A histidine flanked by two lysines along one helix marks this site on the antibiotic biosynthesis monooxygenase from Chloroflexota. The binder is a 124-residue nanobody, numbered sequentially rather than by an antibody scheme. Every structure and outcome here is a computed prediction, untested by experiment.

Target: MFVVCNRVSIHPDHAPQFEAMFMSRAHKVDQMPGFVSFQLLKPMKASDGYVVMVTWESKEHYHAWLKSESFHQGHSRTGSLPEGTMTSPQTIELYELLEHTRAEVS

Starting nanobody: QVQLVESGGGLVQAGGSLTLSCVASGRISILLTMGWFRQAPGKEREFVAAIQLQGGPTNYADSVKGRFTISRDDAKNTVYLQMNSLKPEETAVYYCAASFEFTVSRDPKDYDYWGQGTQVTVSS

Folding the sequences together gives this model.
């Protein structure tokens, strides 16, 4: 599996609005071929950033999503956030998932 | 989507210098590598140089090492190719390319977006 992390530094005054945008955004990515999971991580330490983490079955599924109309439409709304919401450019990290151990469900 | 626009090509004497620019526009936050390829008449497109974005490494074709330098201006979303000590055999159309990968690949198939190219002519 292939994991994509988008690290975003968010000004504290705009954090609630940023979070609300993700909670209200249509999760069209979850309908894409090869989608596995989506996670939004809120930092516990102020100097850390938010992390938008999407897991894909493969790197090729991620690339296909980047070229899709769904990706273009979902990301064309980034300008709807207040000016100054992002305090630095986002950082993209790419990972191959080597091990995924889950708790047993009783 | 993503658009790449090259500039800075032209005519230069052998031994001279030229700087190419490639400006990326559109949904550029997904780009992780940018590079330069060139194609002389009757030849296949060949790798020149690449730079991994977000502070990553560079890669150069052996034929240009020490003479060409690839660099990036993050504020302008622009990648540069400084070409020094140019040779007549480096006459070609130079293409900017970009990828969703962090690799500084020499293979054109690993690049997802391409510019229209800029002509460089090195006179003897």
């Amino acid at each position: 599996m292939f994991v994509v992390c988008n690290r975003v530094s968010i000004h504290p005054d705009h954090a609630p609005q940023f979070e609300a945008m993700f909670m209200s955004r249509a999760h069209k990515v979850d309908q894409m071929p090869g989608f596995v999971s989506f996670q939004l991580l809120k930092p516990m330490k102020a100097s850390d950033g938010y992390v938008v983490m999407v897991t894909w079955e493969s790197k090729e599924h991620y690339h296909a999503w980047l070229k899709s109309e769904s990706f273009h439409q979902g990301h064309s709304r980034t300008g709807s956030l207040p000016e100054g919401t992002m305090t630095s450019p986002q950082t993209i990290e790419l990972y191959e998932l080597l091990e995924h151990t889950r708790a047993e469900v009783s | 989507q993503v658009q790449l626009v090259e500039s800075g090509g032209g005519l230069v004497q052998a031994g001279g210098s030229l700087t190419l620019s490639c400006v990326a526009s559109g949904r550029i936050s997904i780009l992780l590598t940018m590079g330069w390829f060139r194609q002389a008449p009757g030849k296949e497109r060949e790798f020149v140089a690449a730079i991994q974005l977000q502070g990553g490494p560079t890669n150069y074709a052996d034929s240009v090492k020490g003479r060409f330098t690839i660099s990036r201006d993050d504020a302008k979303n622009t990648v540069y190719l400084q070409m020094n000590s140019l040779k007549p055999e480096e006459t070609a159309v130079y293409y900017c390319a970009a990828s969703f990968e962090f690799t500084v690949s020499r293979d054109p198939k690993d690049y997802d977006y391409w510019g229209q190219g800029t002509q460089v002519t090195v006179s003897s």

The target offers helical residues K59, H63, L66, K67 and F71 beside a strand carrying T91, I92 and L94. Each design is built on the best so far, the incumbent, and compared with it. Edited residues are always the nanobody's, and their contact partners are the target's.

The first design is E101→D + F102→N, in CDR3. E101 salt-bridges K59, hydrogen-bonds H63 and rests against both, while F102 lies on I92 and L94. The double substitution enhances predicted affinity and becomes the incumbent. D101 keeps both polar bonds, and N102 touches only L94. A shorter acid may make the same bonds with less flexibility to lose, though either edit could be responsible.

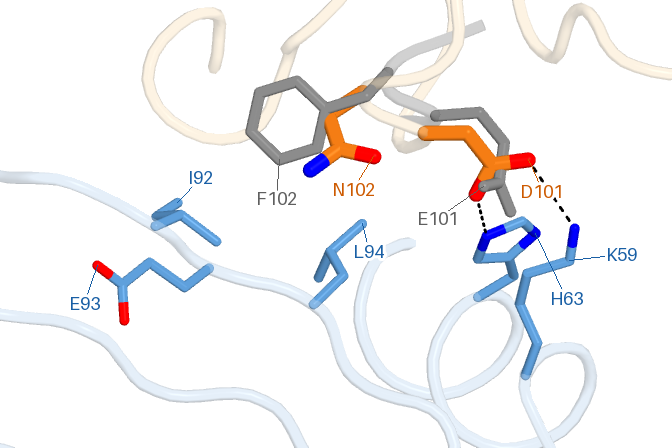
E101→D + F102→N near target K59, H63, I92 and L94, with old side chains gray, new ones orange and target residues blue. Here and below, any dashes link polar atoms that lie close in one sampled model; only those that persist from model to model count as bonds in the text.

Next is Q54→S + D101→I. In CDR2, Q54 leans on T91 and hydrogen-bonds the I92 backbone, while D101 holds K59 and H63. The model suggests that the pair leaves affinity far lower than before. No reliable pose emerges. Serine is probably too short to reach the strand, and isoleucine cannot make the acid's bonds.

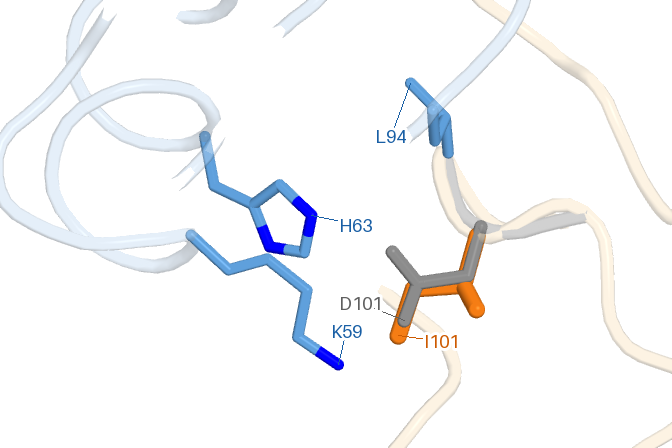
D101→I overlaid on the earlier pose, near target K59, H63 and L94.

In I30→D + F100→Y, the CDR1 isoleucine starts against L66 and F71, and the phenylalanine against H63, L66 and K67. Introduce both and you get no real shift in predicted binding, so the incumbent stays. Y100 keeps the same partners, D30 trades F71 for I92, and the nanobody's D112 settles against K67. Gains and losses may cancel.

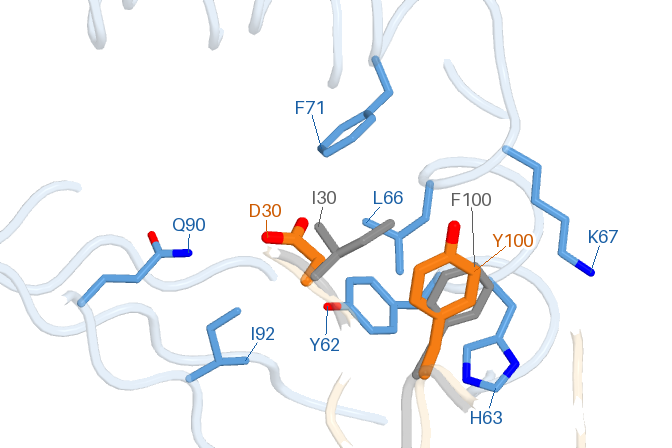
I30→D + F100→Y among target H63, L66, K67, F71 and I92.

G55→K adds a side chain at a CDR2 position with no stable contact. This design matches the incumbent in modelled binding and is not kept. The lysine finds no lasting partner either, which probably explains the tie.

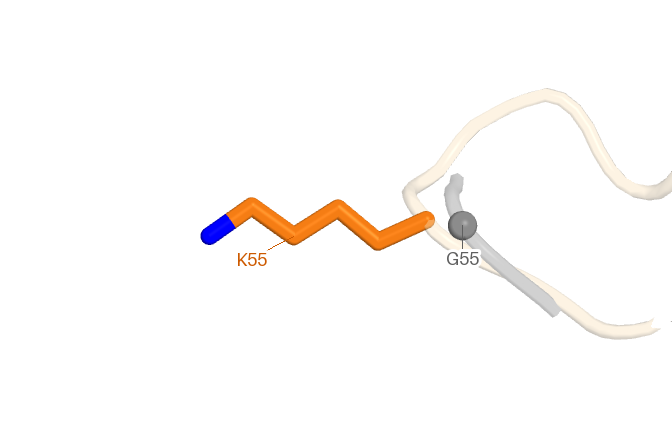
G55→K, with no target residue close enough to draw.

I28→T + D112→E alters a CDR1 residue with no persistent contact and a CDR3 aspartate that only grazes H63 and K67. The combination enhances predicted affinity, and both edits carry forward. T28 remains unengaged, while E112 lies against K67 and forms a salt bridge with it. Glutamate's extra reach is the likely reason, although neither edit is tested alone.

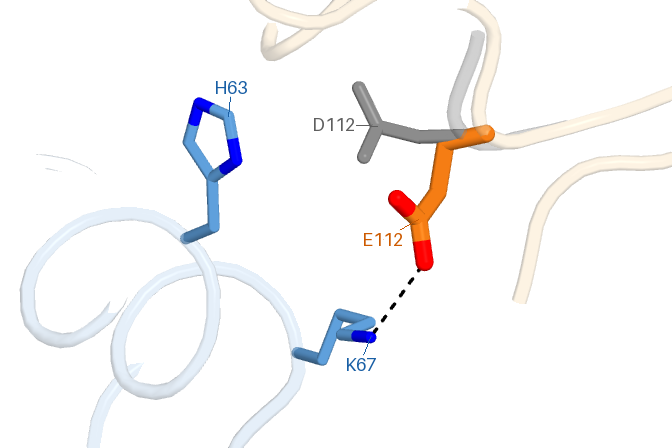
D112→E beside target H63 and K67.

F100→V + D101→E replaces the ring on H63, L66 and K67 and the aspartate bonded to K59 and H63. The model puts affinity far lower than before, and the incumbent stands. The complex has no dependable pose. Glutamate makes both bonds in the starting nanobody, so suspicion falls on valine, which may be too short to cover the helix.

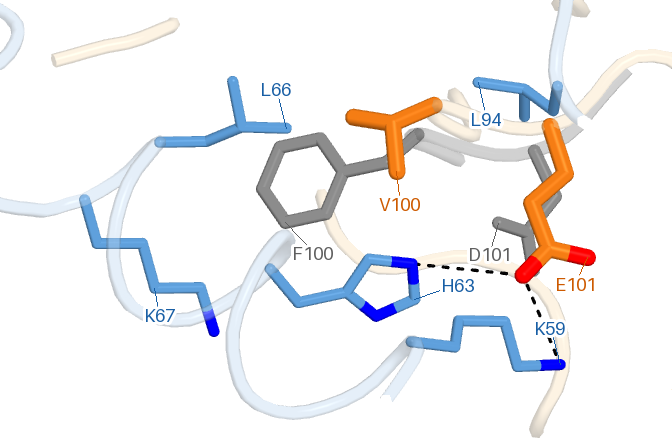
F100→V + D101→E near target K59, H63, L66 and K67.

F100→L changes that same ring on H63, L66 and K67 by itself. Make this edit and you get an improvement in predicted binding, and a new incumbent. L100 keeps H63 and L66 but releases K67. Elsewhere, the nanobody's R27 gains a salt bridge to E69, while its L32 leaves L94 and its E112 stops pressing on K67. Leucine reaches farther than valine with less bulk than phenylalanine, which may let the loops settle differently.

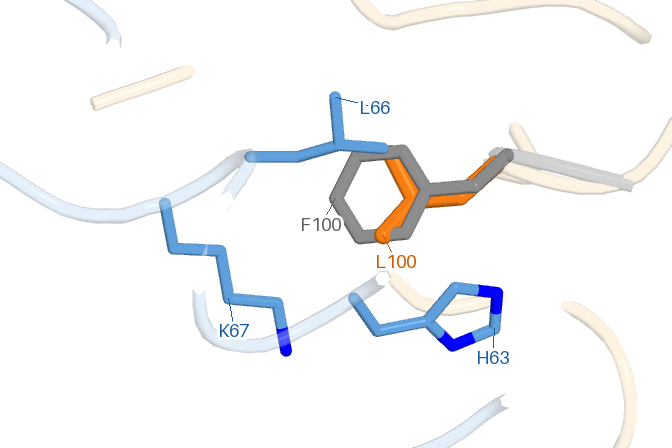
F100→L against target H63, L66 and K67.

G55→K returns on this new background, where the glycine still lacks a steady partner. The design ties with the incumbent in predicted binding and is set aside. K55 just brushes T91 and the nanobody's E112 picks up a hydrogen bond to H63, apparently too little to matter.

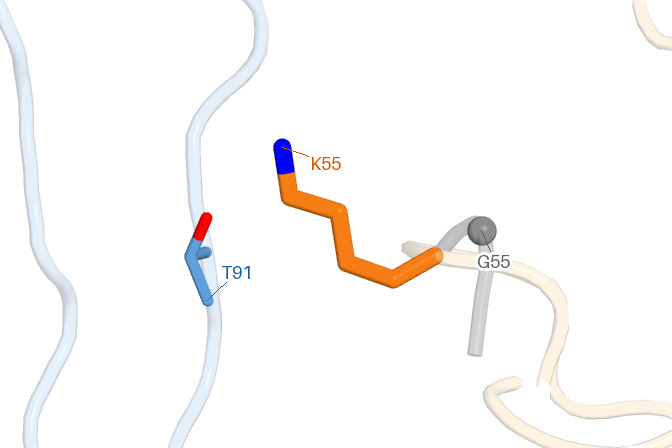
G55→K near target T91.

G55→K + R106→E adds a charge reversal in CDR3, and neither original residue holds the target. The pair is neutral with respect to predicted affinity, so neither edit is kept. K55 again skims T91 and E106 has no stable contact, suggesting that charge matters little at these spots.

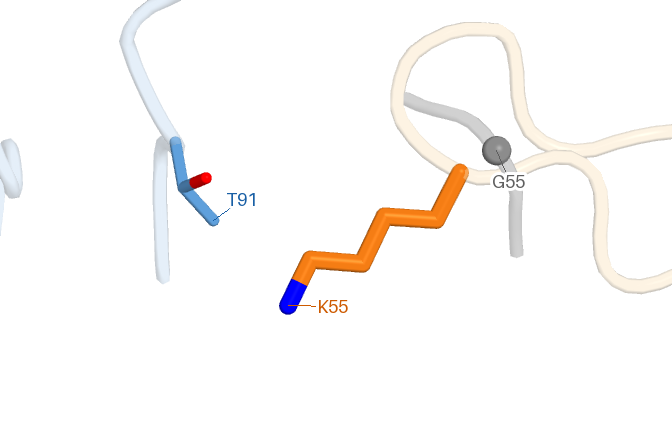
G55→K and neighboring target T91.

N102→Y + Y113→K changes the asparagine on L94 and a CDR3 tyrosine that only brushes K67. The model suggests that this leaves affinity far below the incumbent's, with no trustworthy pose. Bulk at 102 is an incomplete explanation, since phenylalanine fits there at the start. K113 might repel K67, or losing the tyrosine might unsettle the loop.

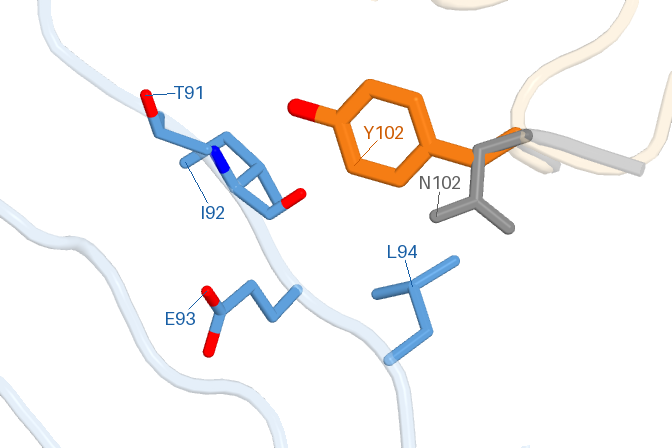
N102→Y overlaid on the earlier pose, beside target T91, I92, E93 and L94.

R27→L + I30→Y edits CDR1, where R27 pairs with E69 and rests on H72, and I30 covers L66 and F71. Introduce these and you get a decline in predicted binding, leaving the incumbent in place. L27 lies on F71, H72 and H75. Y30 hydrogen-bonds N6 and touches Y62, L66, F71 and I92. The nanobody's S29 also gains a backbone hydrogen bond with Q90, and its L32 regains L94. The wider footprint may fail to repay the lost salt bridge.

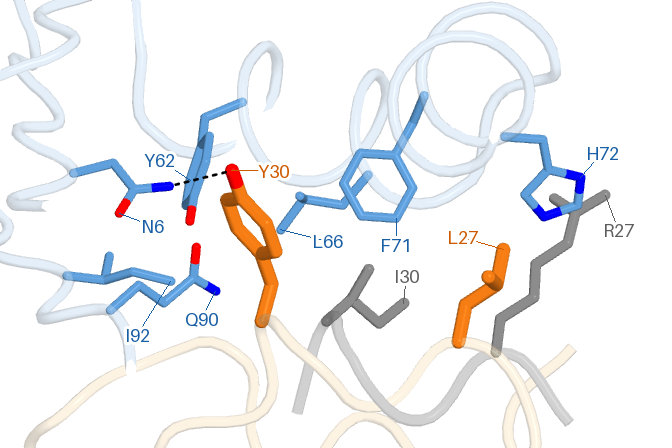
R27→L + I30→Y among target N6, Y62, L66, F71, H72 and I92.

D101→Y + Y113→Q replaces the acid that grips K59 and H63 and the tyrosine at the fringe of K67. This design falls far short of the incumbent in modelled binding, and no convincing pose is found. Losing the carboxylate is the natural suspect, but Y113 is also missing, as in the earlier K113 design.

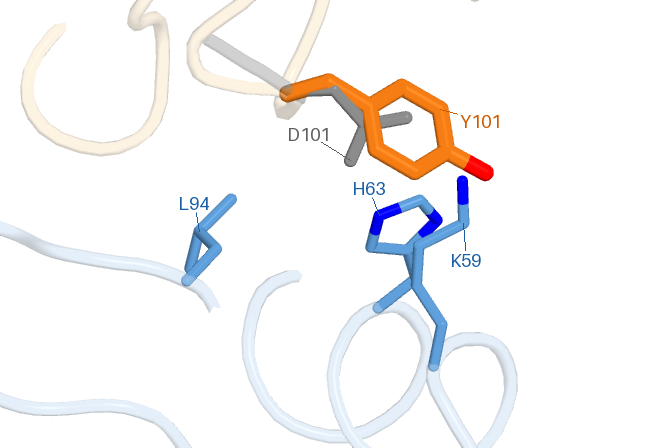
D101→Y overlaid on the earlier pose, near target K59, H63 and L94.

L100→G + N102→Q removes the side chain on H63 and L66 and lengthens the one on L94. The substitutions sharply reduce predicted affinity and are dropped. The model cannot place the binder with confidence. Glycine probably leaves the helix uncovered and loosens CDR3, consistent with the valine design, though glutamine may contribute.

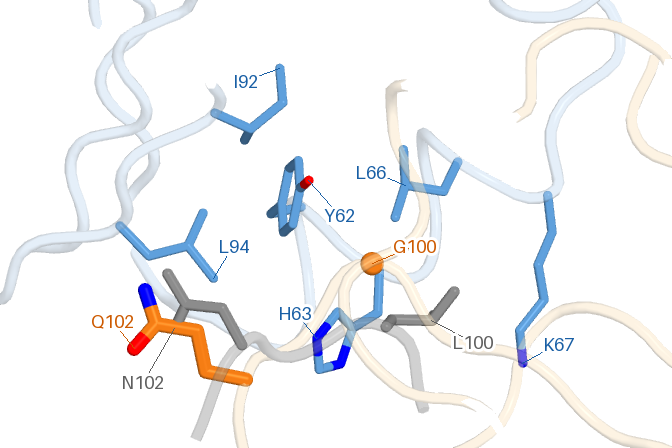
L100→G + N102→Q near target H63, L66, I92 and L94.

L32→Y enlarges the CDR1 leucine that sits on I92. The model leaves affinity far lower than before, so leucine stays. Y32 reaches both I92 and L94, but the nanobody's Q54 comes off T91 and its D101 no longer packs against K59. The ring seems to wedge other contacts apart.

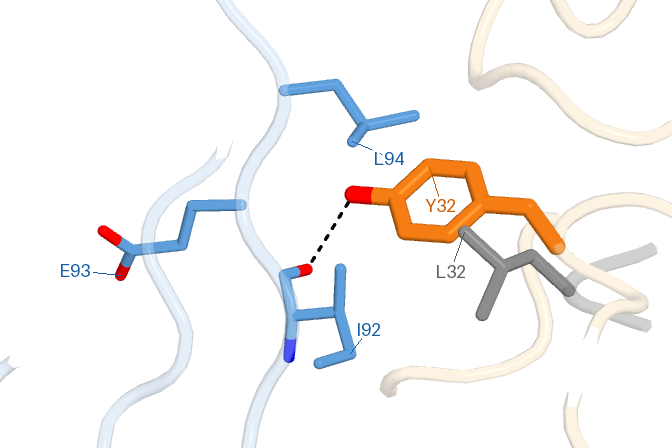
L32→Y beside target I92, E93 and L94.

In I30→M + Q54→N, the isoleucine covers L66 and F71, while the glutamine lies on T91 and I92 and bonds to the I92 backbone. Swap both and you get a steep decline in predicted binding, so neither is kept. M30 retains its partners, but N54 loses steady contact altogether. That points to the shortened amide failing to reach the strand, as suspected for serine.

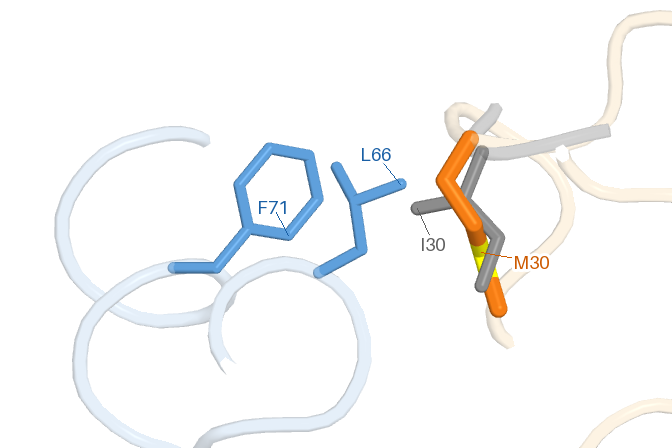
I30→M against target L66 and F71.

I30→Y + N102→D again replaces the isoleucine on L66 and F71, this time along with the asparagine on L94. The design underperforms the incumbent in predicted binding. Y30 adds I92 and a hydrogen bond to H75, while D102 hardly reaches L94. On the nanobody, S29 bonds to Q90, L32 regains L94 and E112 bonds to H63, but R27 loses its bridge to E69. Both Y30 designs lack that bridge, which may be the shared cost, although an acid beside L94 could also hurt.

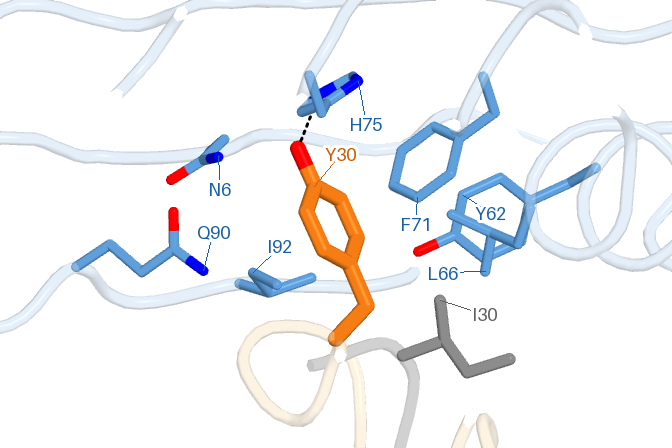
I30→Y among target N6, Y62, L66, F71, H75 and I92.

The best design overall is the one produced by F100→L, carrying I28→T + F100→L + E101→D + F102→N + D112→E. It is predicted to bind far better than the starting nanobody, with moderate confidence in its interface.

Final nanobody: QVQLVESGGGLVQAGGSLTLSCVASGRTSILLTMGWFRQAPGKEREFVAAIQLQGGPTNYADSVKGRFTISRDDAKNTVYLQMNSLKPEETAVYYCAASLDNTVSRDPKDYEYWGQGTQVTVSS

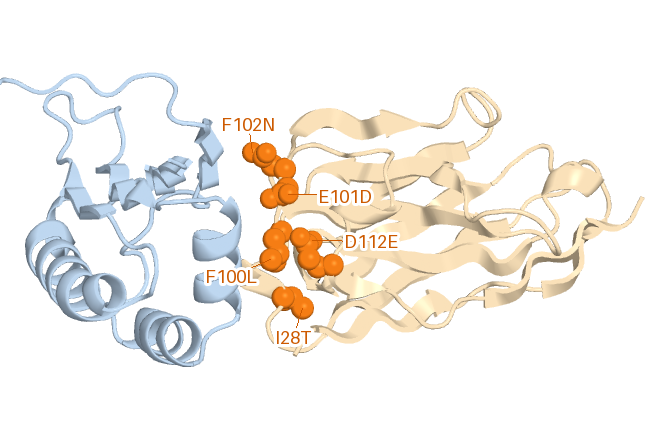
The final complex, with the target pale blue, the binder pale orange and side chains that differ from the start as orange spheres.

For this target, the predictions favor medium-sized hydrophobic side chains bordered by well-placed polar ones. On the nanobody, that means leucine at 100 over target H63 and L66, leucine at 32 on I92, and isoleucine at 30 on L66 and F71, though 30 shows some tolerance. The favored polar set is aspartate at 101 for K59 and H63, glutamine at 54 for the I92 backbone, arginine at 27 for E69, and asparagine at 102 beside L94. Glutamate at 112 arrives with a predicted gain, but its K67 contact is not prominent in the final interface. Positions 55 and 106 offer little with the residues tried.

The clearest thing to avoid is tyrosine at 32. Paired edits also argue against shrinking 100 below leucine, shortening 54, removing the acid at 101, putting tyrosine at 30 or replacing Y113. Extra contacts do not appear to pay when they displace the existing polar ones.